The binder covered a largely helical surface of a helicase from Endozoicomonas, where aliphatic and aromatic side chains lay among lysines and arginines. It was a 65-residue minibinder with two helices and an N-terminal loop. All structures and binding outcomes described here were predicted by computation, and none was measured.

Target sequence: MKFRLLLWALGFMMKRASRKSQTFRKTLEGQDLTFQLSSKDGVARHYIVKDEQVYPVSGAITDPTFELSFASASKGFEILTAKNSQEAFMRGVQEQNIVATGDLSKMMWFQTMTSAMKG

Starting binder sequence: SESFAFSIEDIIEALREFIEGYEEVMERLEAGGEPEDEDDEEIADMGEDVIEEMKELLAELEAKQ

Backbone model:
């Protein structure tokens, strides 16, 4: 519900930024990956990053380059909409409300990419 | 400030922009116009029920500010 719409809105934001912002596109240079945001209670969306663009796709994919899996849609919504996103993520991992899997270097890239969306 | 994930301010801005764009596109289509780009086509494919849910989501996030 709210989490599903949030994942859609994040995709819209990234897709639009890839078309409208040279600064954001520079964070996508050389990247060819798919990342997933999901919850244990069944909500999922994945995002294909290719050719300096972002293509959001509904649903789960097998073996994404990396994934952030939230304990529930409610927890995912709370964490992703927190004012202090770094603190919320760290606490989420500590409390086992987030399981991060996959390529750690691409998770670092993810942080760089999301920082470039600050407008 | 903190940069690991999306900021709530950016999410709010994106939702406002989408909702405003939706209203503009639908007004144009009702007047007999056509979608002007890929964003317009995506917007036109959204249902009114989904837009109302997005407005409710926006209001909830604004209340968290």
């Amino acid at each position: 519900m709210k989490f599903r719409l949030l994942l859609w809105a994040l995709g819209f934001m990234m897709k639009r930024a890839s078309r409208k912002s040279q600064t954001f596109r520079k964070t996508l240079e050389g990247q060819d990956l798919t990342f997933q945001l999901s919850s244990k209670d069944g909500v999922a969306r994945h995002y294909i990053v290719k050719d300096e663009q972002v293509y959001p796709v509904s649903g789960a994919i097998t073996d994404p380059t990396f994934e952030l899996s939230f304990a529930s849609a409610s927890k995912g919504f709370e964490i992703l909409t927190a004012k202090n996103s770094q603190e919320a993520f760290m606490r989420g991992v500590q409390e086992q409300n987030i399981v991060a899997t996959g390529d750690l270097s691409k998770m670092m890239w993810f942080q760089t990419m999301t920082s470039a969306m600050k407008g | 400030s903190e940069s690991f994930a999306f900021s709530i301010e950016d999410i709010i801005e994106a939702l406002r922009e989408f909702i405003e764009g939706y209203e503009e596109v639908m007004e144009r289509l009702e007047a007999g116009g056509e979608p002007e780009d890929e964003d317009d086509e995506e917007i036109a494919d959204m249902g009114e029920d989904v837009i109302e849910e997005m407005k409710e989501l926006l209001a909830e996030l604004e209340a968290k500010q």

The starting design served as the first baseline. Each variant was made from the baseline of the moment and compared with it, and mutations are always in the binder.

The first variant, Lys64→Arg, changed a second-helix residue that hydrogen-bonded to target Thr81. Predicted affinity was about the same. Arginine kept that bond and added a backbone hydrogen bond with target Lys83, but its positive charge lay near target Lys2, which may have offset any gain.

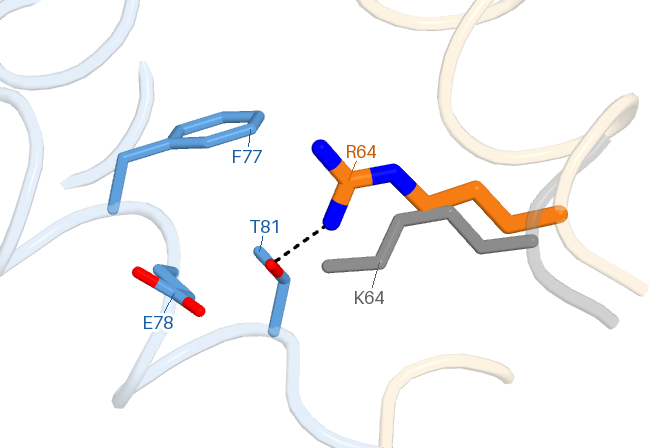
Lys64→Arg beside target Phe77, Glu78 and Thr81, with the old side chain in gray, the new one in orange and target residues in blue. The close-ups each come from a single predicted structure, whose polar contacts are dashed; the text goes by what most predictions agree on, which may be fewer bonds.

Phe18→Tyr added a hydroxyl to a first-helix ring that rested against target Trp8 and Phe12. The variant ranked worse. Tyrosine met the same residues, while binder Phe6 lost target Met13 and binder Ser3 lost a backbone hydrogen bond. A polar group may have been poorly tolerated in this aromatic patch.

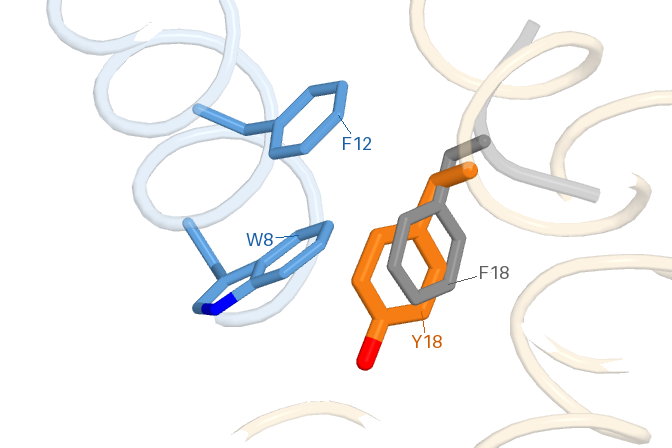
Phe18→Tyr with target Trp8 and Phe12.

Ser7→Tyr enlarged a loop residue that only grazed target Lys118. Predicted affinity held steady. The ring lay against that lysine, but contact with such a flexible side chain probably offered little.

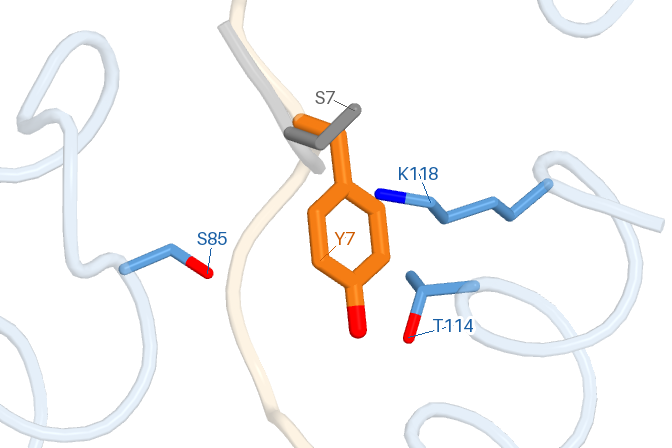
Ser7→Tyr near target Ser85, Thr114 and Lys118.

In the same loop, Ser3→Asn replaced a residue that made a backbone hydrogen bond with target Thr114. The ranking was essentially unchanged. Asparagine touched target Gln86 instead, and binder Phe4 reached target Met107, apparently an even exchange.

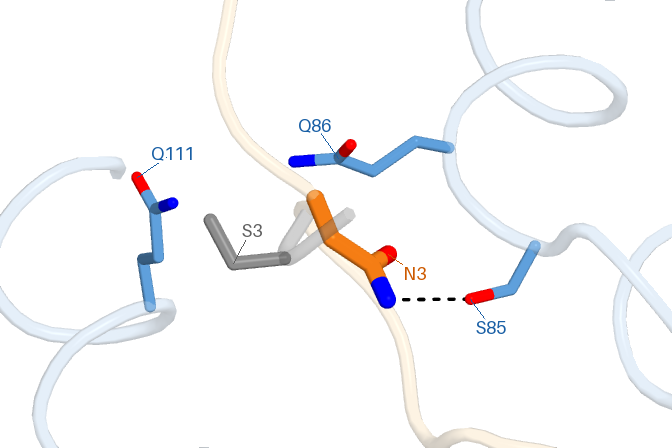
Ser3→Asn near target Ser85, Gln86 and Gln111, with the old binder overlaid on the new pose.

Val50→Tyr altered a second-helix residue in marginal contact with target Leu5. Predicted affinity rose sharply, and the variant became the baseline. Tyrosine packed against both Met1 and Leu5 of the target, and binder Ile43 gained target Phe12. The larger side chain probably covered hydrophobic surface that valine was too short to reach.

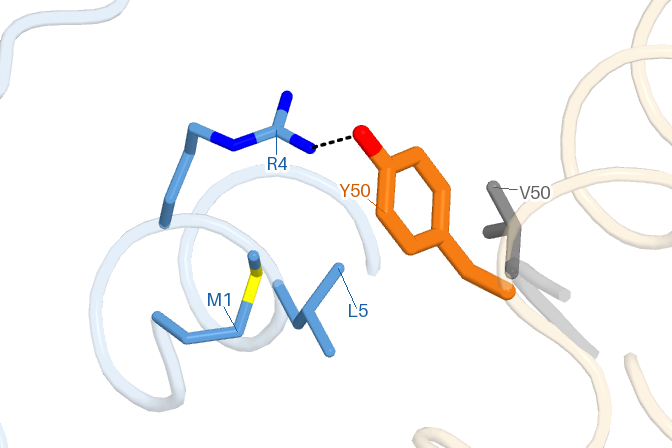
Val50→Tyr with target Met1, Arg4 and Leu5.

Ile8→Arg put a charge in the first helix, where isoleucine leaned on target Thr81. Predicted affinity fell. Arginine hydrogen-bonded to the Thr81 backbone and extended to target Ala82 and Lys83, but the salt bridge from binder Glu17 to target Arg16 disappeared. Placing a positive charge beside a lysine may have cost more than the new contacts returned.

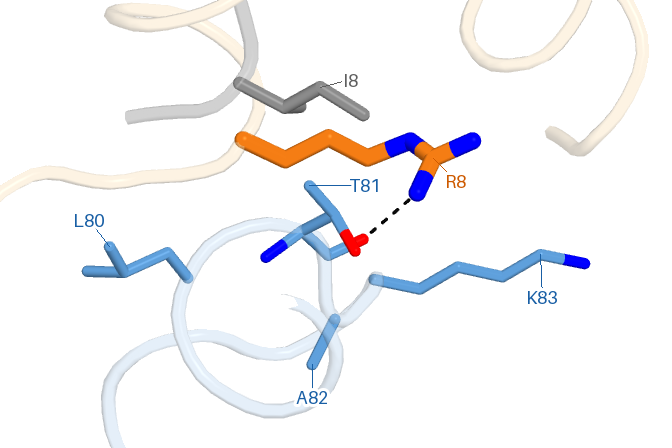
Ile8→Arg with target Leu80, Thr81, Ala82 and Lys83.

Ile8→Leu changed the same Thr81 contact by moving the branch point of the side chain. This variant ranked better and was carried forward. Leucine touched target Thr81 and Lys83, and binder Leu61 gained target Phe77. Leucine plausibly benefited from reaching the lysine without a repelling charge, and it also generally suits helices better than isoleucine does.

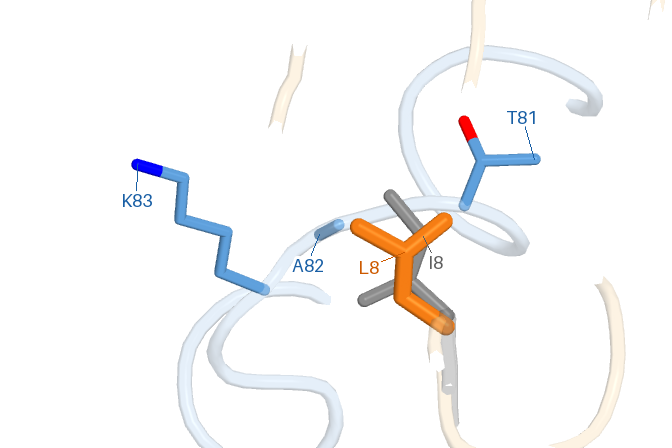
Ile8→Leu with target Thr81, Ala82 and Lys83.

Asp10→Tyr/Met46→Leu/Glu53→Ser/Glu60→Trp involved both helices. Asp10 had skirted target Met13 and the C-terminus, Met46 had contacted target Trp8, and Glu53 had brushed target Leu5. Glu60 had touched target Phe77 and formed a salt bridge with target Lys2.

Predicted affinity was much lower. Tyr10 hydrogen-bonded to the backbone of target Met117 and Lys118, and Ser53 met target Leu5. However, Leu46 had no stable partner, and Trp60 lay against Lys2 without the salt bridge or the Phe77 contact. These losses were plausible causes, although no mutation was tested alone.

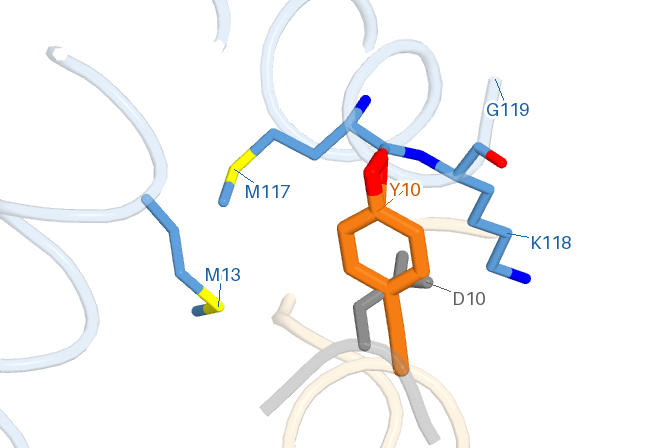
Asp10→Tyr with target Met13, Met117, Lys118 and Gly119.

Glu2→Asn removed a charge from a loop residue at the fringe of target Gln86 and Ser115. Predicted affinity did not move appreciably. Asparagine merely brushed Gln86, consistent with a peripheral position.

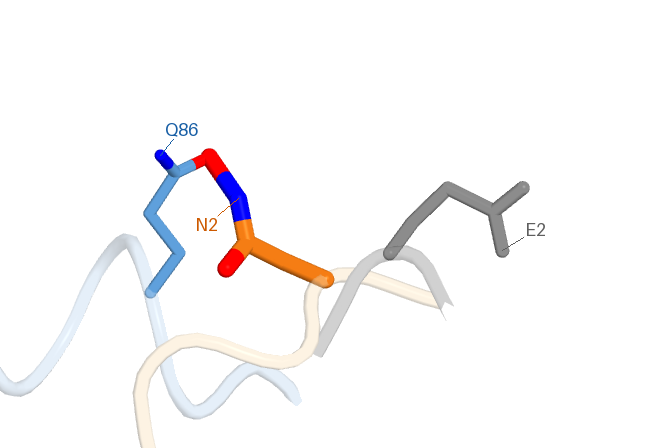
Glu2→Asn near target Gln86.

Met54→Phe placed a ring where the second helix met target Leu5 and Trp8. The variant ranked about level with the baseline. Phenylalanine kept both partners, suggesting that either hydrophobic side chain could fill the site.

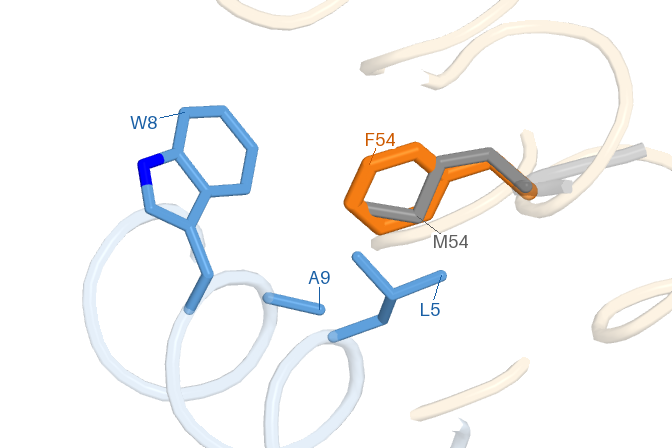
Met54→Phe with target Leu5, Trp8 and Ala9.

The next variant was Glu2→Asn/Ala5→Leu/Pro35→Leu/Asp39→Glu. Among the loop residues, Glu2 had lightly touched target Gln86 and Ser115, Ala5 had grazed target Ser85 and Thr114, and Pro35 had no consistent target contact. Asp39, in the second helix, had formed a salt bridge with target Arg19.

Predicted affinity was higher, and all four mutations entered the baseline. Binder Leu5 nestled against target Leu80 and Phe89, while the longer Glu39 paired with both Arg16 and Arg19 of the target and touched its Phe12. Asn2 stayed peripheral and Leu35 still lacked a partner. Added hydrophobic burial and charge pairing were the likeliest explanations, but their contributions were not separated.

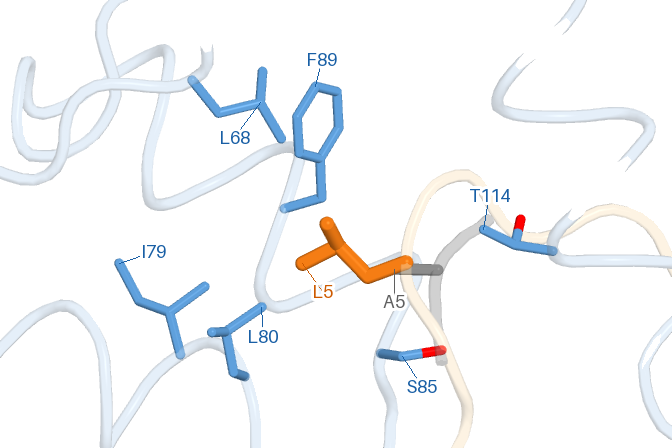
Ala5→Leu with target Leu68, Ile79, Leu80, Ser85, Phe89 and Thr114.

Asn2→Thr returned to the residue loosely adjoining target Gln86, Gln111 and Ser115. Predicted affinity stayed about where it was. Threonine made firmer contact with Gln111, while binder Glu9 lost its salt bridge to target Lys118. Position 2 again appeared tolerant.

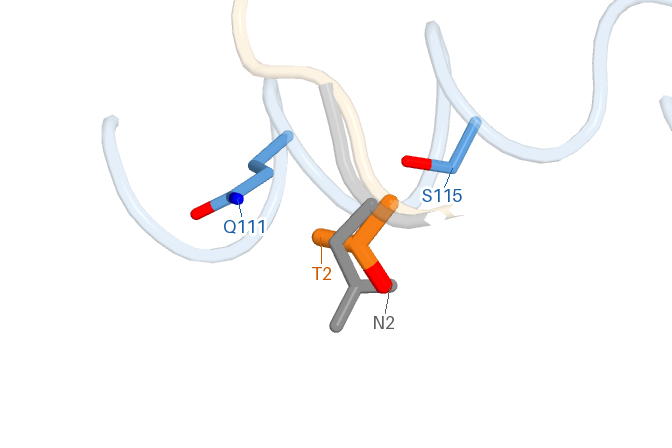
Asn2→Thr near target Gln111 and Ser115.

Phe18→Ile exchanged the ring facing target Trp8 and Phe12 for a branched aliphatic group. Predicted affinity fell steeply. Isoleucine kept both partners and added target Ala9, although binder Ser3, Glu9 and Asp10 lost contacts near the target's C-terminus. Together with the tyrosine result, this suggested that the site preferred a flat, nonpolar ring, and that hydrophobicity alone was insufficient.

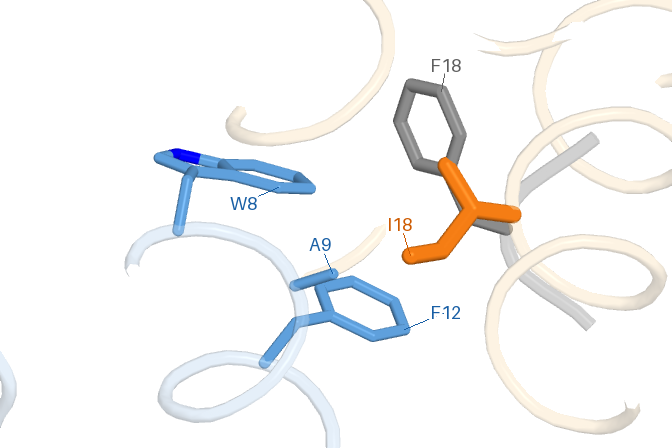
Phe18→Ile with target Trp8, Ala9 and Phe12.

Ser3→Gln lengthened a residue that by then hydrogen-bonded to target Ser85 and made backbone hydrogen bonds with target Thr114 and Ser115. The ranking was similar. Glutamine kept the backbone bonds and traded Ser85 for a bond to the Thr114 backbone, so the exact polar side chain seemed unimportant.

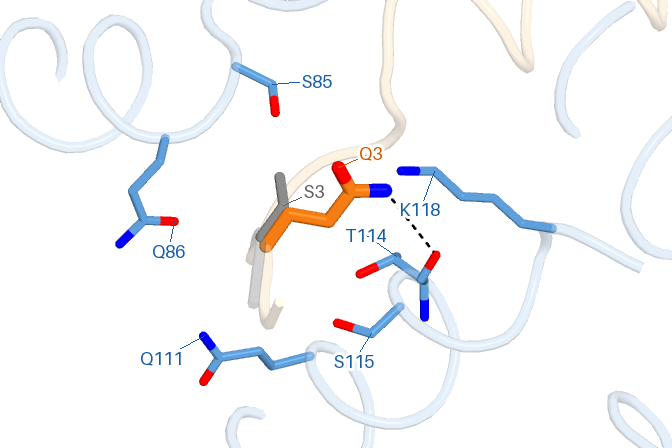
Ser3→Gln with target Ser85, Gln86, Gln111, Thr114, Ser115 and Lys118.

Ser7→Ala removed the hydroxyl from a residue just within reach of target Ser85 and Lys118. No clear change in predicted affinity followed. Alanine still grazed Lys118 and, like the earlier tyrosine, suggested that little depended on this side chain.

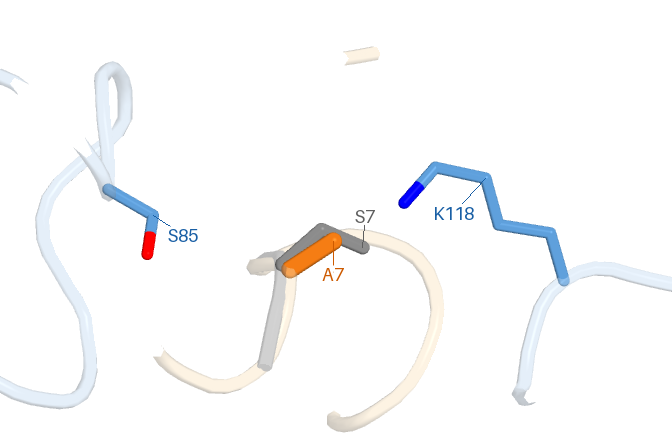
Ser7→Ala near target Ser85 and Lys118.

Phe4→Tyr/Phe18→Gln/Glu60→Gln/Leu61→Ala spanned the loop and both helices. Phe4 had lain among target Leu68, Phe89, Met107, Phe110 and Gln111, with a backbone hydrogen bond to target Thr114. Phe18 had faced target Trp8 and Phe12, Glu60 had engaged target Lys2 and Phe77, and Leu61 had rested on target Thr81.

The variant ranked far worse. Tyr4 lost Leu68, Phe110 and the backbone bond, and Gln18 hydrogen-bonded to the backbone of target Ala9 but left Trp8. Gln60 formed no salt bridge, and Ala61 had no lasting contact. Losing the ring at position 18 fitted the earlier results, but the decline could not be assigned to any one mutation.

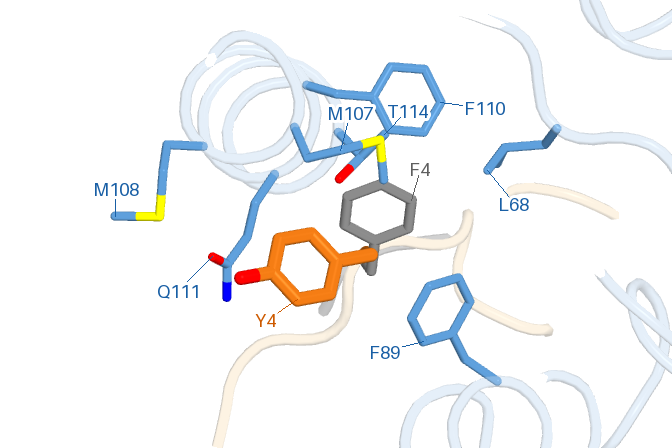
Phe4→Tyr with target Leu68, Phe89, Met107, Met108, Phe110, Gln111 and Thr114.

Phe4→Ala removed the loop's ring from that same pocket around target Leu68, Phe89 and Met107. Predicted affinity was roughly unchanged. Alanine touched only target Gln86 and Phe89, while binder Leu5 and Phe6 both gained target Phe110. These neighbors may have compensated, showing that extensive contacts need not make a side chain indispensable.

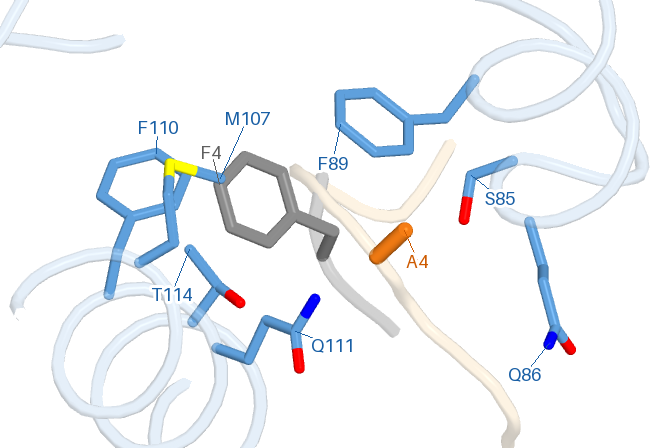
Phe4→Ala with target Ser85, Gln86, Phe89, Met107, Phe110, Gln111 and Thr114.

In Ser3→Glu/Leu5→Glu/Tyr50→Leu/Leu57→Ala, the loop mutations replaced a hydrogen-bonding partner of target Ser85, Thr114 and Ser115 and a hydrophobic partner of target Leu80 and Phe89. In the second helix, Tyr50 had covered target Met1 and Leu5, and Leu57 had contacted target Phe77.

Predicted affinity was far lower. The binder could not be placed reliably on the target, so no new contacts could be described. Introducing charge at a hydrophobic site while shrinking other nonpolar side chains may have undermined the interface, but the individual effects remained unknown.

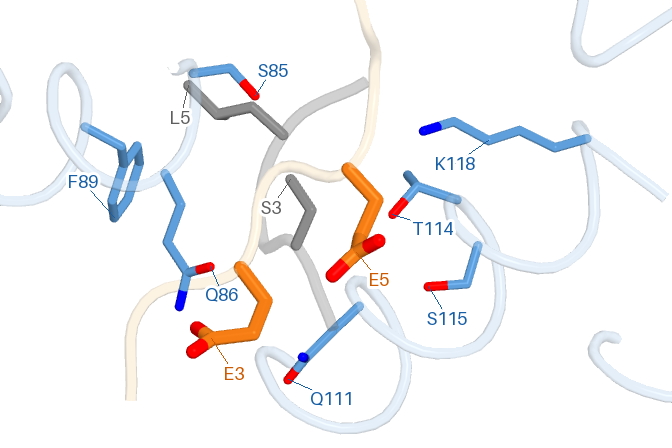
Leu5→Glu and Ser3→Glu with target Ser85, Gln86, Phe89, Gln111, Thr114, Ser115 and Lys118.

The best design overall carried Glu2→Asn/Ala5→Leu/Ile8→Leu/Pro35→Leu/Asp39→Glu/Val50→Tyr. It ranked far better than the starting design, and its interface was predicted with confidence.

Final binder sequence: SNSFLFSLEDIIEALREFIEGYEEVMERLEAGGELEDEEDEEIADMGEDYIEEMKELLAELEAKQ

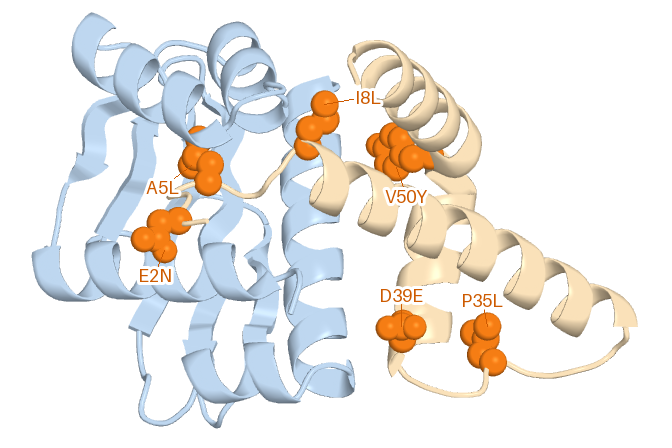
The final complex, with the target in pale blue, the binder in pale orange and side chains that differ from the start as orange spheres.

For this target, the predictions favored close hydrophobic coverage bordered by acidic residues. Single mutations gave the clearest support to tyrosine at binder position 50 over target Met1 and Leu5, phenylalanine at 18 against target Trp8 and Phe12, and leucine at 8 beside target Thr81 and Lys83. Methionine and phenylalanine served equally at 54.

Combined mutations gave less direct support to binder Leu5 against target Leu80 and Phe89, Met46 on target Trp8, Leu57 and Leu61 near target Phe77 and Thr81, Glu39 facing target Arg16 and Arg19, and Glu60 facing target Lys2. Binder Phe6, Ile11 and Ala14 covered the target's Leu6, Leu10 and Met13 region but were never varied. Binder positions 2, 3, 7 and 64 tolerated the single substitutions tried, and position 4 accepted alanine.

The predictions disfavored tyrosine or isoleucine at position 18, arginine at position 8 beside a target lysine, and combinations that stripped hydrophobic contacts or broke the salt bridge to target Lys2.